# Fitting a minibinder to lipoprotein LppC

How can one small protein cover a greasy helix and also satisfy the polar groups beside it? This site on lipoprotein LppC from Fundidesulfovibrio sets a helix rich in alanine, leucine and phenylalanine next to strands and loops bearing charged side chains.

Target sequence, possibly one domain of the protein: MKGFARAAFLAALFLFLAGAEARASALSVSSPAFKDGERMPRQSGCEGGDRSPPLQVVGVPGEAKSLAILMTEQDSPRGQQPLWIAYNLAPTYISIAENQPRTRQLKGGGMQIALGNAKPGYTGPCPPAGVTRRYLIEVFALDSLLDLPENATKQDFLLAVEGHILVRGWITGRYKK

Starting binder, 70 residues in four helices: MKFSEKEVKEFVAFYLKVLKRNTYAQELHKLTEGVSTAEEYKEFLKENPDYKKHMTNLLSEFLSKKAAEQ

The two are predicted to dock like this:
């Protein structure tokens, strides 16, 4: 308790001293396959074989130890549903190829989570027919590697990255079945 | 940029949560032993660049999280 009281005081003081120079760090995330806010390609969804889109990442700091990816469905009545979690990617892997394999381990490094007892890796958008939904693909540059089980949840992932995020960025896609 | 009372409370809560789980943050926090005033803390930040950098990264992470929620 005493350590937390002093920690709280110093953290508040840090904010006061940070002043006008405080700003969110930004990682630029883009895709050769679609523009931010626009329609994702058909091959990325359930109609075209659940092929993860290619990603380009700019702004990874030199001290980054890994990259991580979280894709979520935004407009689901069940809340923001995770569709893809990859982590421990090399921080130099800034041109992420289309159609990552559906495996626990990725060639060249990196791990993927098996969400909802599915195979590890990317599950494509599959909204109800005629319904357009948005899909947020977040990329994180982390100051560490993560240790997560194959069946980790989105919450487990979010707790693991907390306090380790150097910069983050995202791209949003739309998909209509 | 000035931070609202709500933002200060939220950042403090975020930082304390990180301290509970992050051993590097805990080690850096130990360096603050004996720091009790704003003037001492200002000098501490100048003398401890790794601590300052980590706190800056945490603030940046906190701000990026709020931006993503919009």

Every verdict on binding comes from a predicted interface, so structures and outcomes alike are computed, not measured. Each mutant is made from the baseline, the best design so far, and its mutations are kept only if it ranks higher. Mutations are always in the binder, and target residues are marked as such.

## 1. H29F/Y41F/E61Q

H29 rests on target A7, Y41 hydrogen-bonds to the backbone of target L10, and E61 to that of target G163, H164 and I165. What happens when all three become less polar?

Prediction: The mutant ranks far lower. F29 and F41 still meet the target helix, but the binder shifts and Q61 loses the loop bonds, a plausible cause.

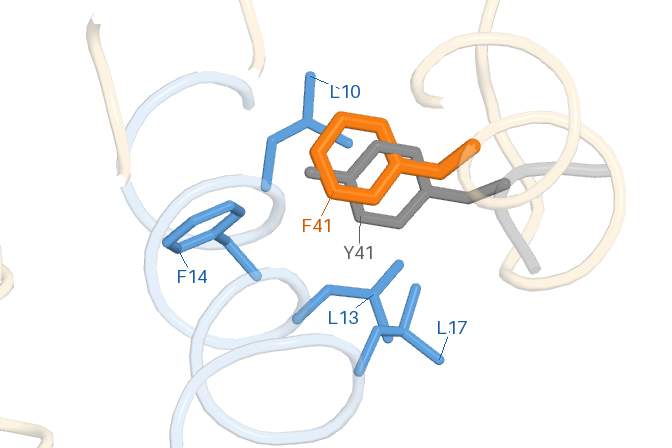
Y41F beside target L10, L13, F14 and L17, with the old side chain gray, the new one orange and target residues blue. Only one of the repeated predictions is pictured each time, with dashes for its possible hydrogen bonds; the text counts only contacts that most of the models share.

## 2. Y41F/E61Q

What if H29 stays, and only those two backbone-bonding residues change?

Prediction: The calculation again strongly disfavors the mutant, so the drop does not require H29F. Q61 leaves the loop, and binder K17 loses its salt bridge to target E162. A carboxylate may accept backbone hydrogen bonds better than an amide does.

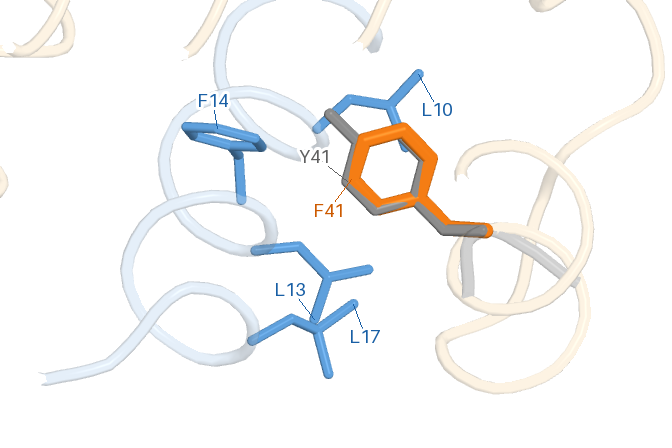
Y41F near target L10, L13, F14 and L17, with the old binder overlaid on the new pose.

## 3. E7S/S36M

E7, in helix 1, only grazes target L15, and loop residue S36 grazes target F9. Do such peripheral positions matter?

Prediction: The pair is expected to hurt greatly, and the model finds no reliable placement. The old contacts do not explain why.

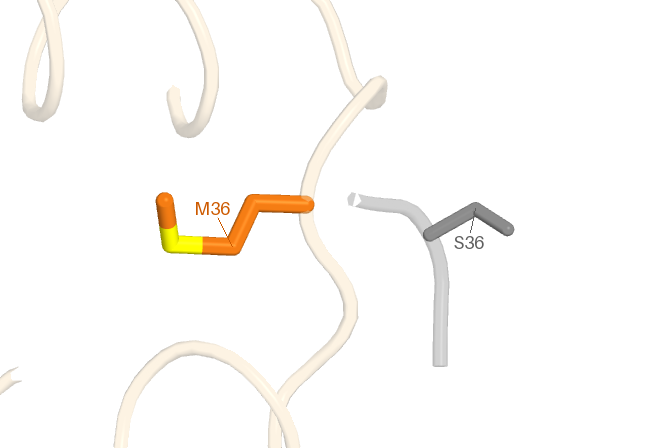
S36M, with no target residue near enough to draw.

## 4. V12L/A38I

V12 sits against target A8 and A12, and A38, in helix 3, against target L13. What do larger hydrophobic side chains bring?

Prediction: The rank is about the same. L12 adds target A11, and I38 adds target F16 and L17, but contacts lost elsewhere along helix 1 may cancel the gain.

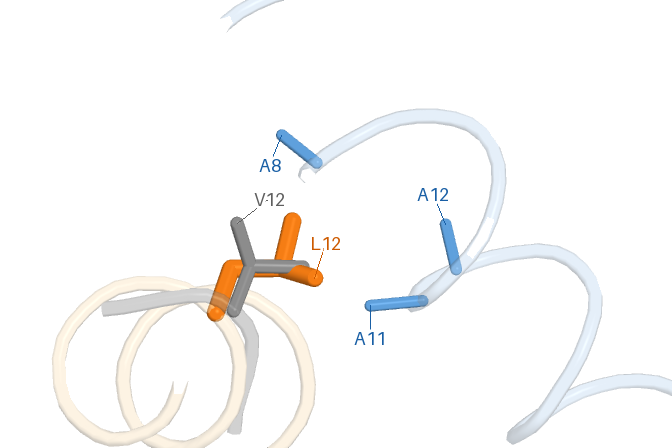
V12L against target A8, A11 and A12.

## 5. Y15D/L58D

Y15 covers target A7 and A11, while L58 lies on target G163. How does aspartate fare in their place?

Prediction: Binding is far less likely, by the model, and no dependable pose emerges. Burying charges against residues with no countercharge is probably costly.

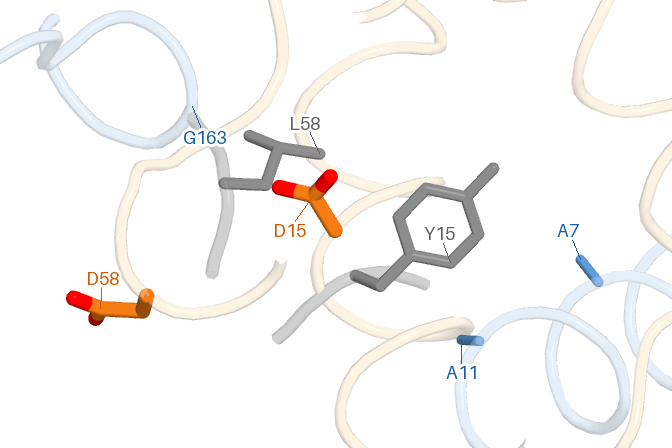
Y15D/L58D overlaid on the earlier pose, with target A7, A11 and G163.

## 6. Y41H/A68M

Besides its hydrogen bond, Y41 spans target L10, L13, F14 and L17. A68 touches target W170. What follows from a smaller ring and a longer side chain?

Prediction: The ranking hardly moves. H41 gives up the bond and target L17, while M68 adds target E138. The tyrosine's bond seems dispensable, unless methionine compensates.

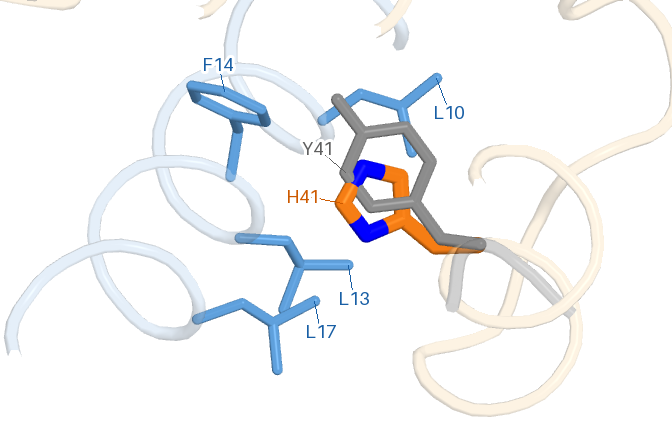
Y41H with target L10, L13, F14 and L17.

## 7. T32S/T37D/D50E

T32 hydrogen-bonds to target R6 and leans on target L10. T37 brushes target L13, and D50 has no lasting partner. How are these modest changes received?

Prediction: Together they rank far worse. S32 keeps target R6 but loses L10, and E50 stays unengaged. D37 brings charge near target F9 and L13, possibly a poor match for that oily surface.

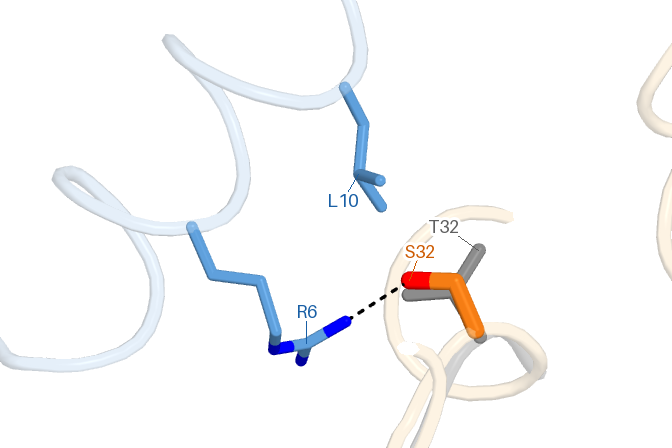
T32S beside target R6 and L10.

## 8. R21K/A67K

R21 and A67 make only glancing contact with target L159 and W170, respectively. What does lysine do at both?

Prediction: The calculation strongly disfavors the pair. K21 gains a hydrogen bond to the backbone of target L159 and a salt bridge to target E162, while K67 finds no steady partner. These contacts leave the drop unexplained.

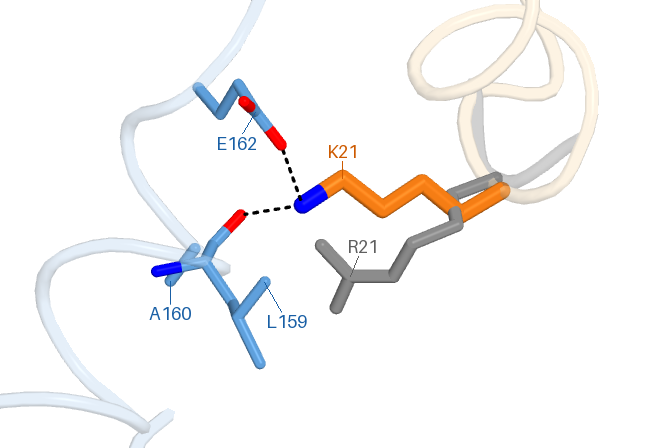
R21K with target L159, A160 and E162.

## 9. R21W/A38L/E61S

R21 skims target L159, A38 meets target L13, and E61 holds the target loop around G163. Suppose the first two grow and the third shrinks?

Prediction: The mutant ranks much lower. In a shifted pose, W21 lacks a partner, L38 meets target F16 and L17, and S61 bonds to target R168. Losing the loop bonds may again be responsible.

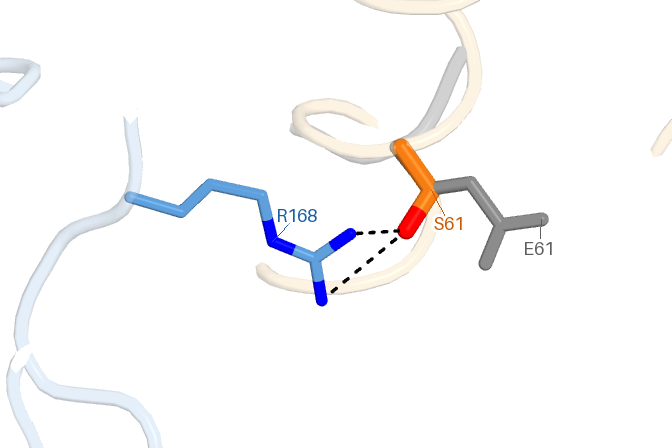
E61S and target R168, with the old binder overlaid on the new pose.

## 10. L16M/L45Y

L16 nestles against target F4, A7 and A8, and L45 against target F14. Can other large side chains take these places?

Prediction: These two are expected to hurt considerably. Y45 adds target L17, but M16 loses target A8, and binder V12, Y15 and Y41 also shed contacts. The new shapes may disturb the fit along the helix.

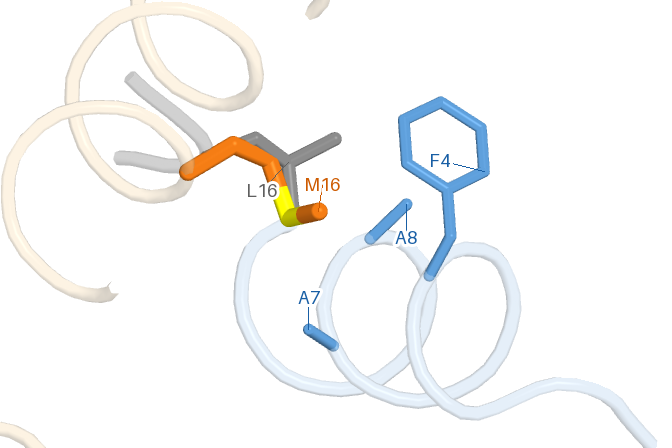
L16M against target F4, A7 and A8.

## 11. A38Q/K65E

A38 contacts target L13, while K65 lies just within reach of target E162 and R168. What comes of an amide and a charge reversal?

Prediction: The mutant is much less likely to bind, by the model. Q38 spans target L13, F16 and L17, E65 has no stable contact, and the binder shifts. Either polarity on the greasy helix or the reversed charge could be to blame.

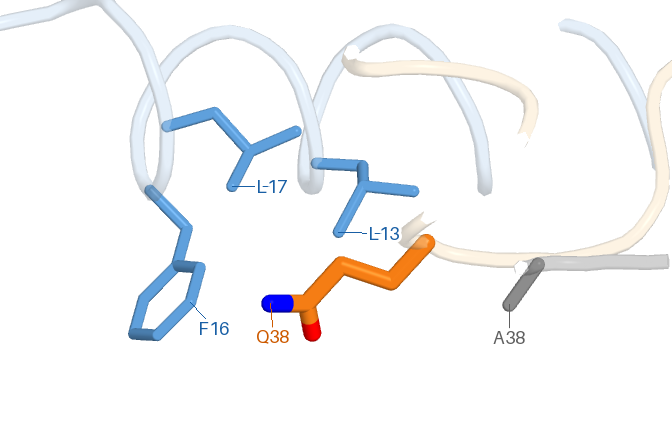
A38Q with target L13, F16 and L17.

## 12. H29V/A38P

H29, in helix 2, touches target A7, and A38 touches target L13. How do valine and proline compare?

Prediction: The pair ranks higher and becomes the baseline. Both residues keep their partners, so the contacts offer no clear explanation. Valine may suit the nonpolar surface, and proline may steady the start of helix 3.

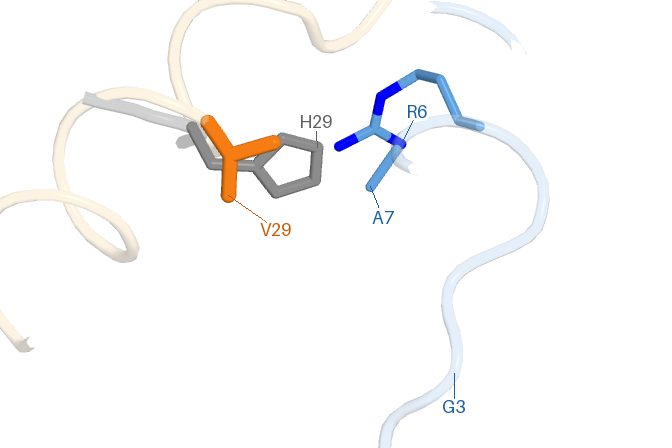
H29V near target G3, R6 and A7.

## 13. T32S/Y41F/E61Q

T32, Y41 and E61 still hydrogen-bond to target R6, L10 and the G163 loop, respectively. Does this baseline respond differently to familiar mutations?

Prediction: The mutant ranks far worse. S32 keeps target R6, F41 loses its backbone bond, and Q61 disengages as the binder moves. Suspicion again falls on E61Q, though it is not isolated.

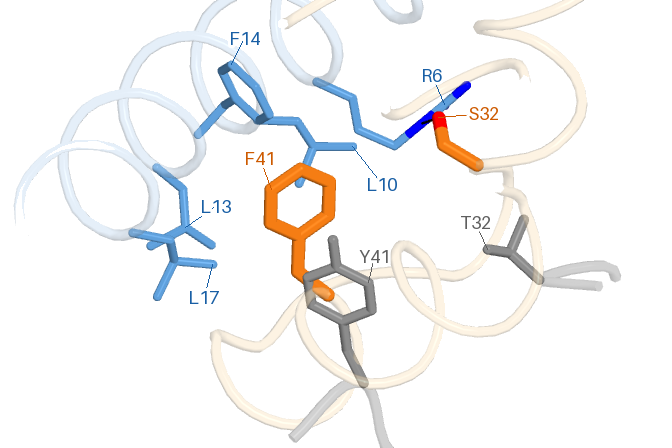
T32S/Y41F with target R6, L10, L13, F14 and L17.

## 14. K17E/S36T/S60I

K17 forms a salt bridge with target E162. S36 grazes target F9, and S60, in helix 4, grazes target R23, A24, S25 and L166. What if the charge flips and both serines grow?

Prediction: The calculation favors this mutant, which becomes the baseline. The binder shifts, and I60 settles against target R23, A26, R168 and W170. E17 loses the bridge, binder N22 and Y24 take over target E162, and T36 stays peripheral. Isoleucine's nonpolar packing plausibly helps, but the credit belongs to the set.

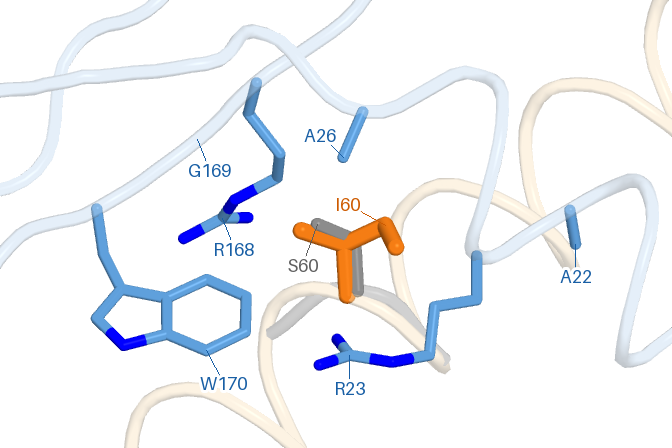
S60I among target R23, A26, R168 and W170, with the old binder overlaid on the new pose.

## 15. T32S/K53Q

T32 contacts target R6 and L10, and K53 now lies on target L166. What does removing a methyl group and a charge do?

Prediction: The rank is essentially unchanged. S32 keeps target R6 but loses L10, and Q53 bonds to the backbone of target I165. The methyl seems expendable here, though new contacts may offset its loss.

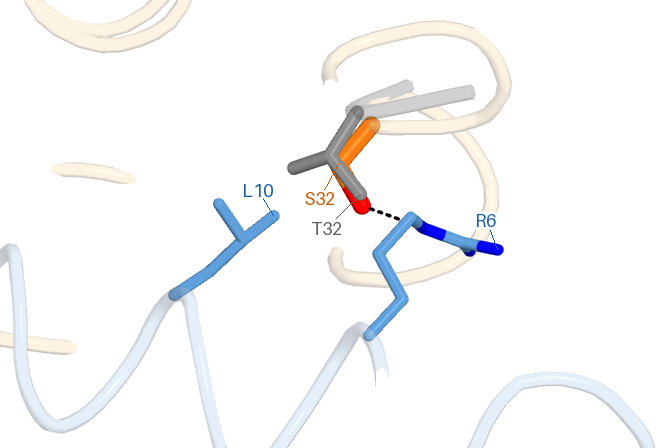
T32S next to target R6 and L10.

## 16. L45F/E61S

L45 touches target F14, and E61 now forms a salt bridge with target R168. How do an aromatic ring and a serine fare in this pose?

Prediction: They are expected to hurt substantially. F45 retains target F14, but S61 scarcely reaches target R168. Glutamate may matter even with a different partner.

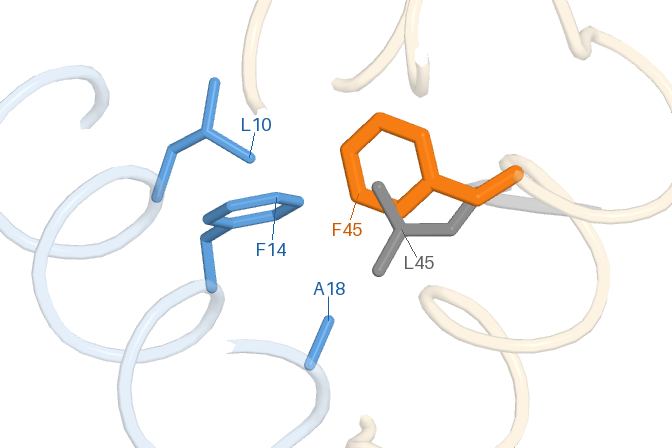
L45F with target L10, F14 and A18.

## 17. K52R/L63W

K52 pairs with target E21, and L63 lies against target R23 and W170. What if each becomes bulkier?

Prediction: The mutant ranks far lower. R52 loses the salt bridge and W63 loses target W170, suggesting that shape matters here as well as charge and hydrophobicity.

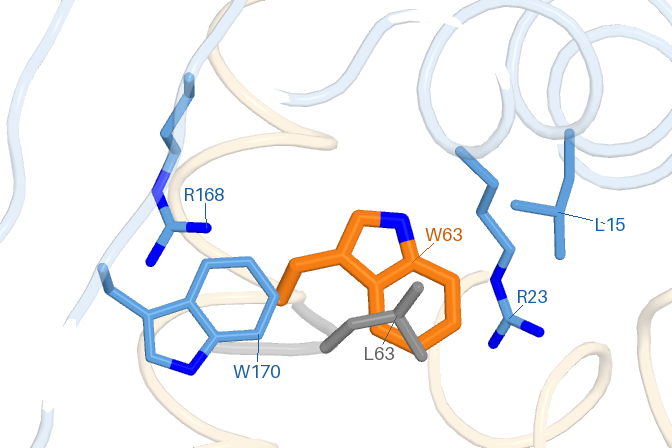
L63W near target L15, R23, R168 and W170.

## 18. T56E/N57A

T56 rests on target A22. N57 bonds to the backbone of target I165 and touches target R168. What happens on adding a charge and removing the amide?

Prediction: The calculation heavily disfavors the pair and cannot place the binder with confidence. The missing hydrogen bond or an unpaired carboxylate could account for this.

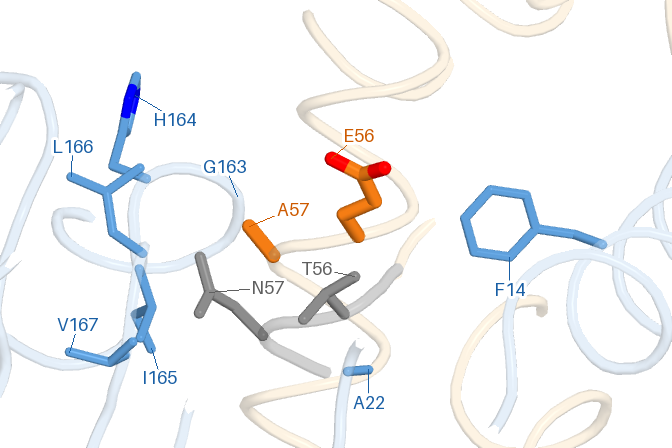
T56E/N57A with target A22 and the stretch from G163 to V167.

## What this target wants

The best design is mutant 14, which carries K17E/H29V/S36T/A38P/S60I. It ranks far better than the start and has a confident predicted interface.

Final sequence: MKFSEKEVKEFVAFYLEVLKRNTYAQELVKLTEGVTTPEEYKEFLKENPDYKKHMTNLLIEFLSKKAAEQ

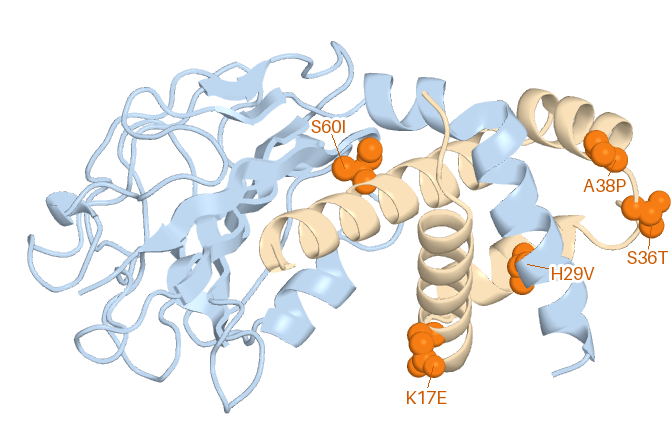
The final complex, target pale blue and binder pale orange, with side chains that differ from the start as orange spheres.

The predictions favor a fitted, largely nonpolar cradle for the target helix: aromatic rings at binder F3, F11, Y15 and Y41, and aliphatic side chains at V8, V12, L16, V29, P38, L45, M55 and L59. Binder I60 and L63 extend that packing to target R23 and W170.

They also favor well-placed polar partners: binder E61 for target R168, binder K52 for target E21, binder N57 for the backbone of target I165, binder N22 for target E162, and a small hydroxyl side chain at binder position 32 for target R6.

Because the mutations come in groups, the warnings are inferences. The predictions argue against replacing E61, putting acidic side chains against nonpolar surface, and adding bulk merely to reach more of the target.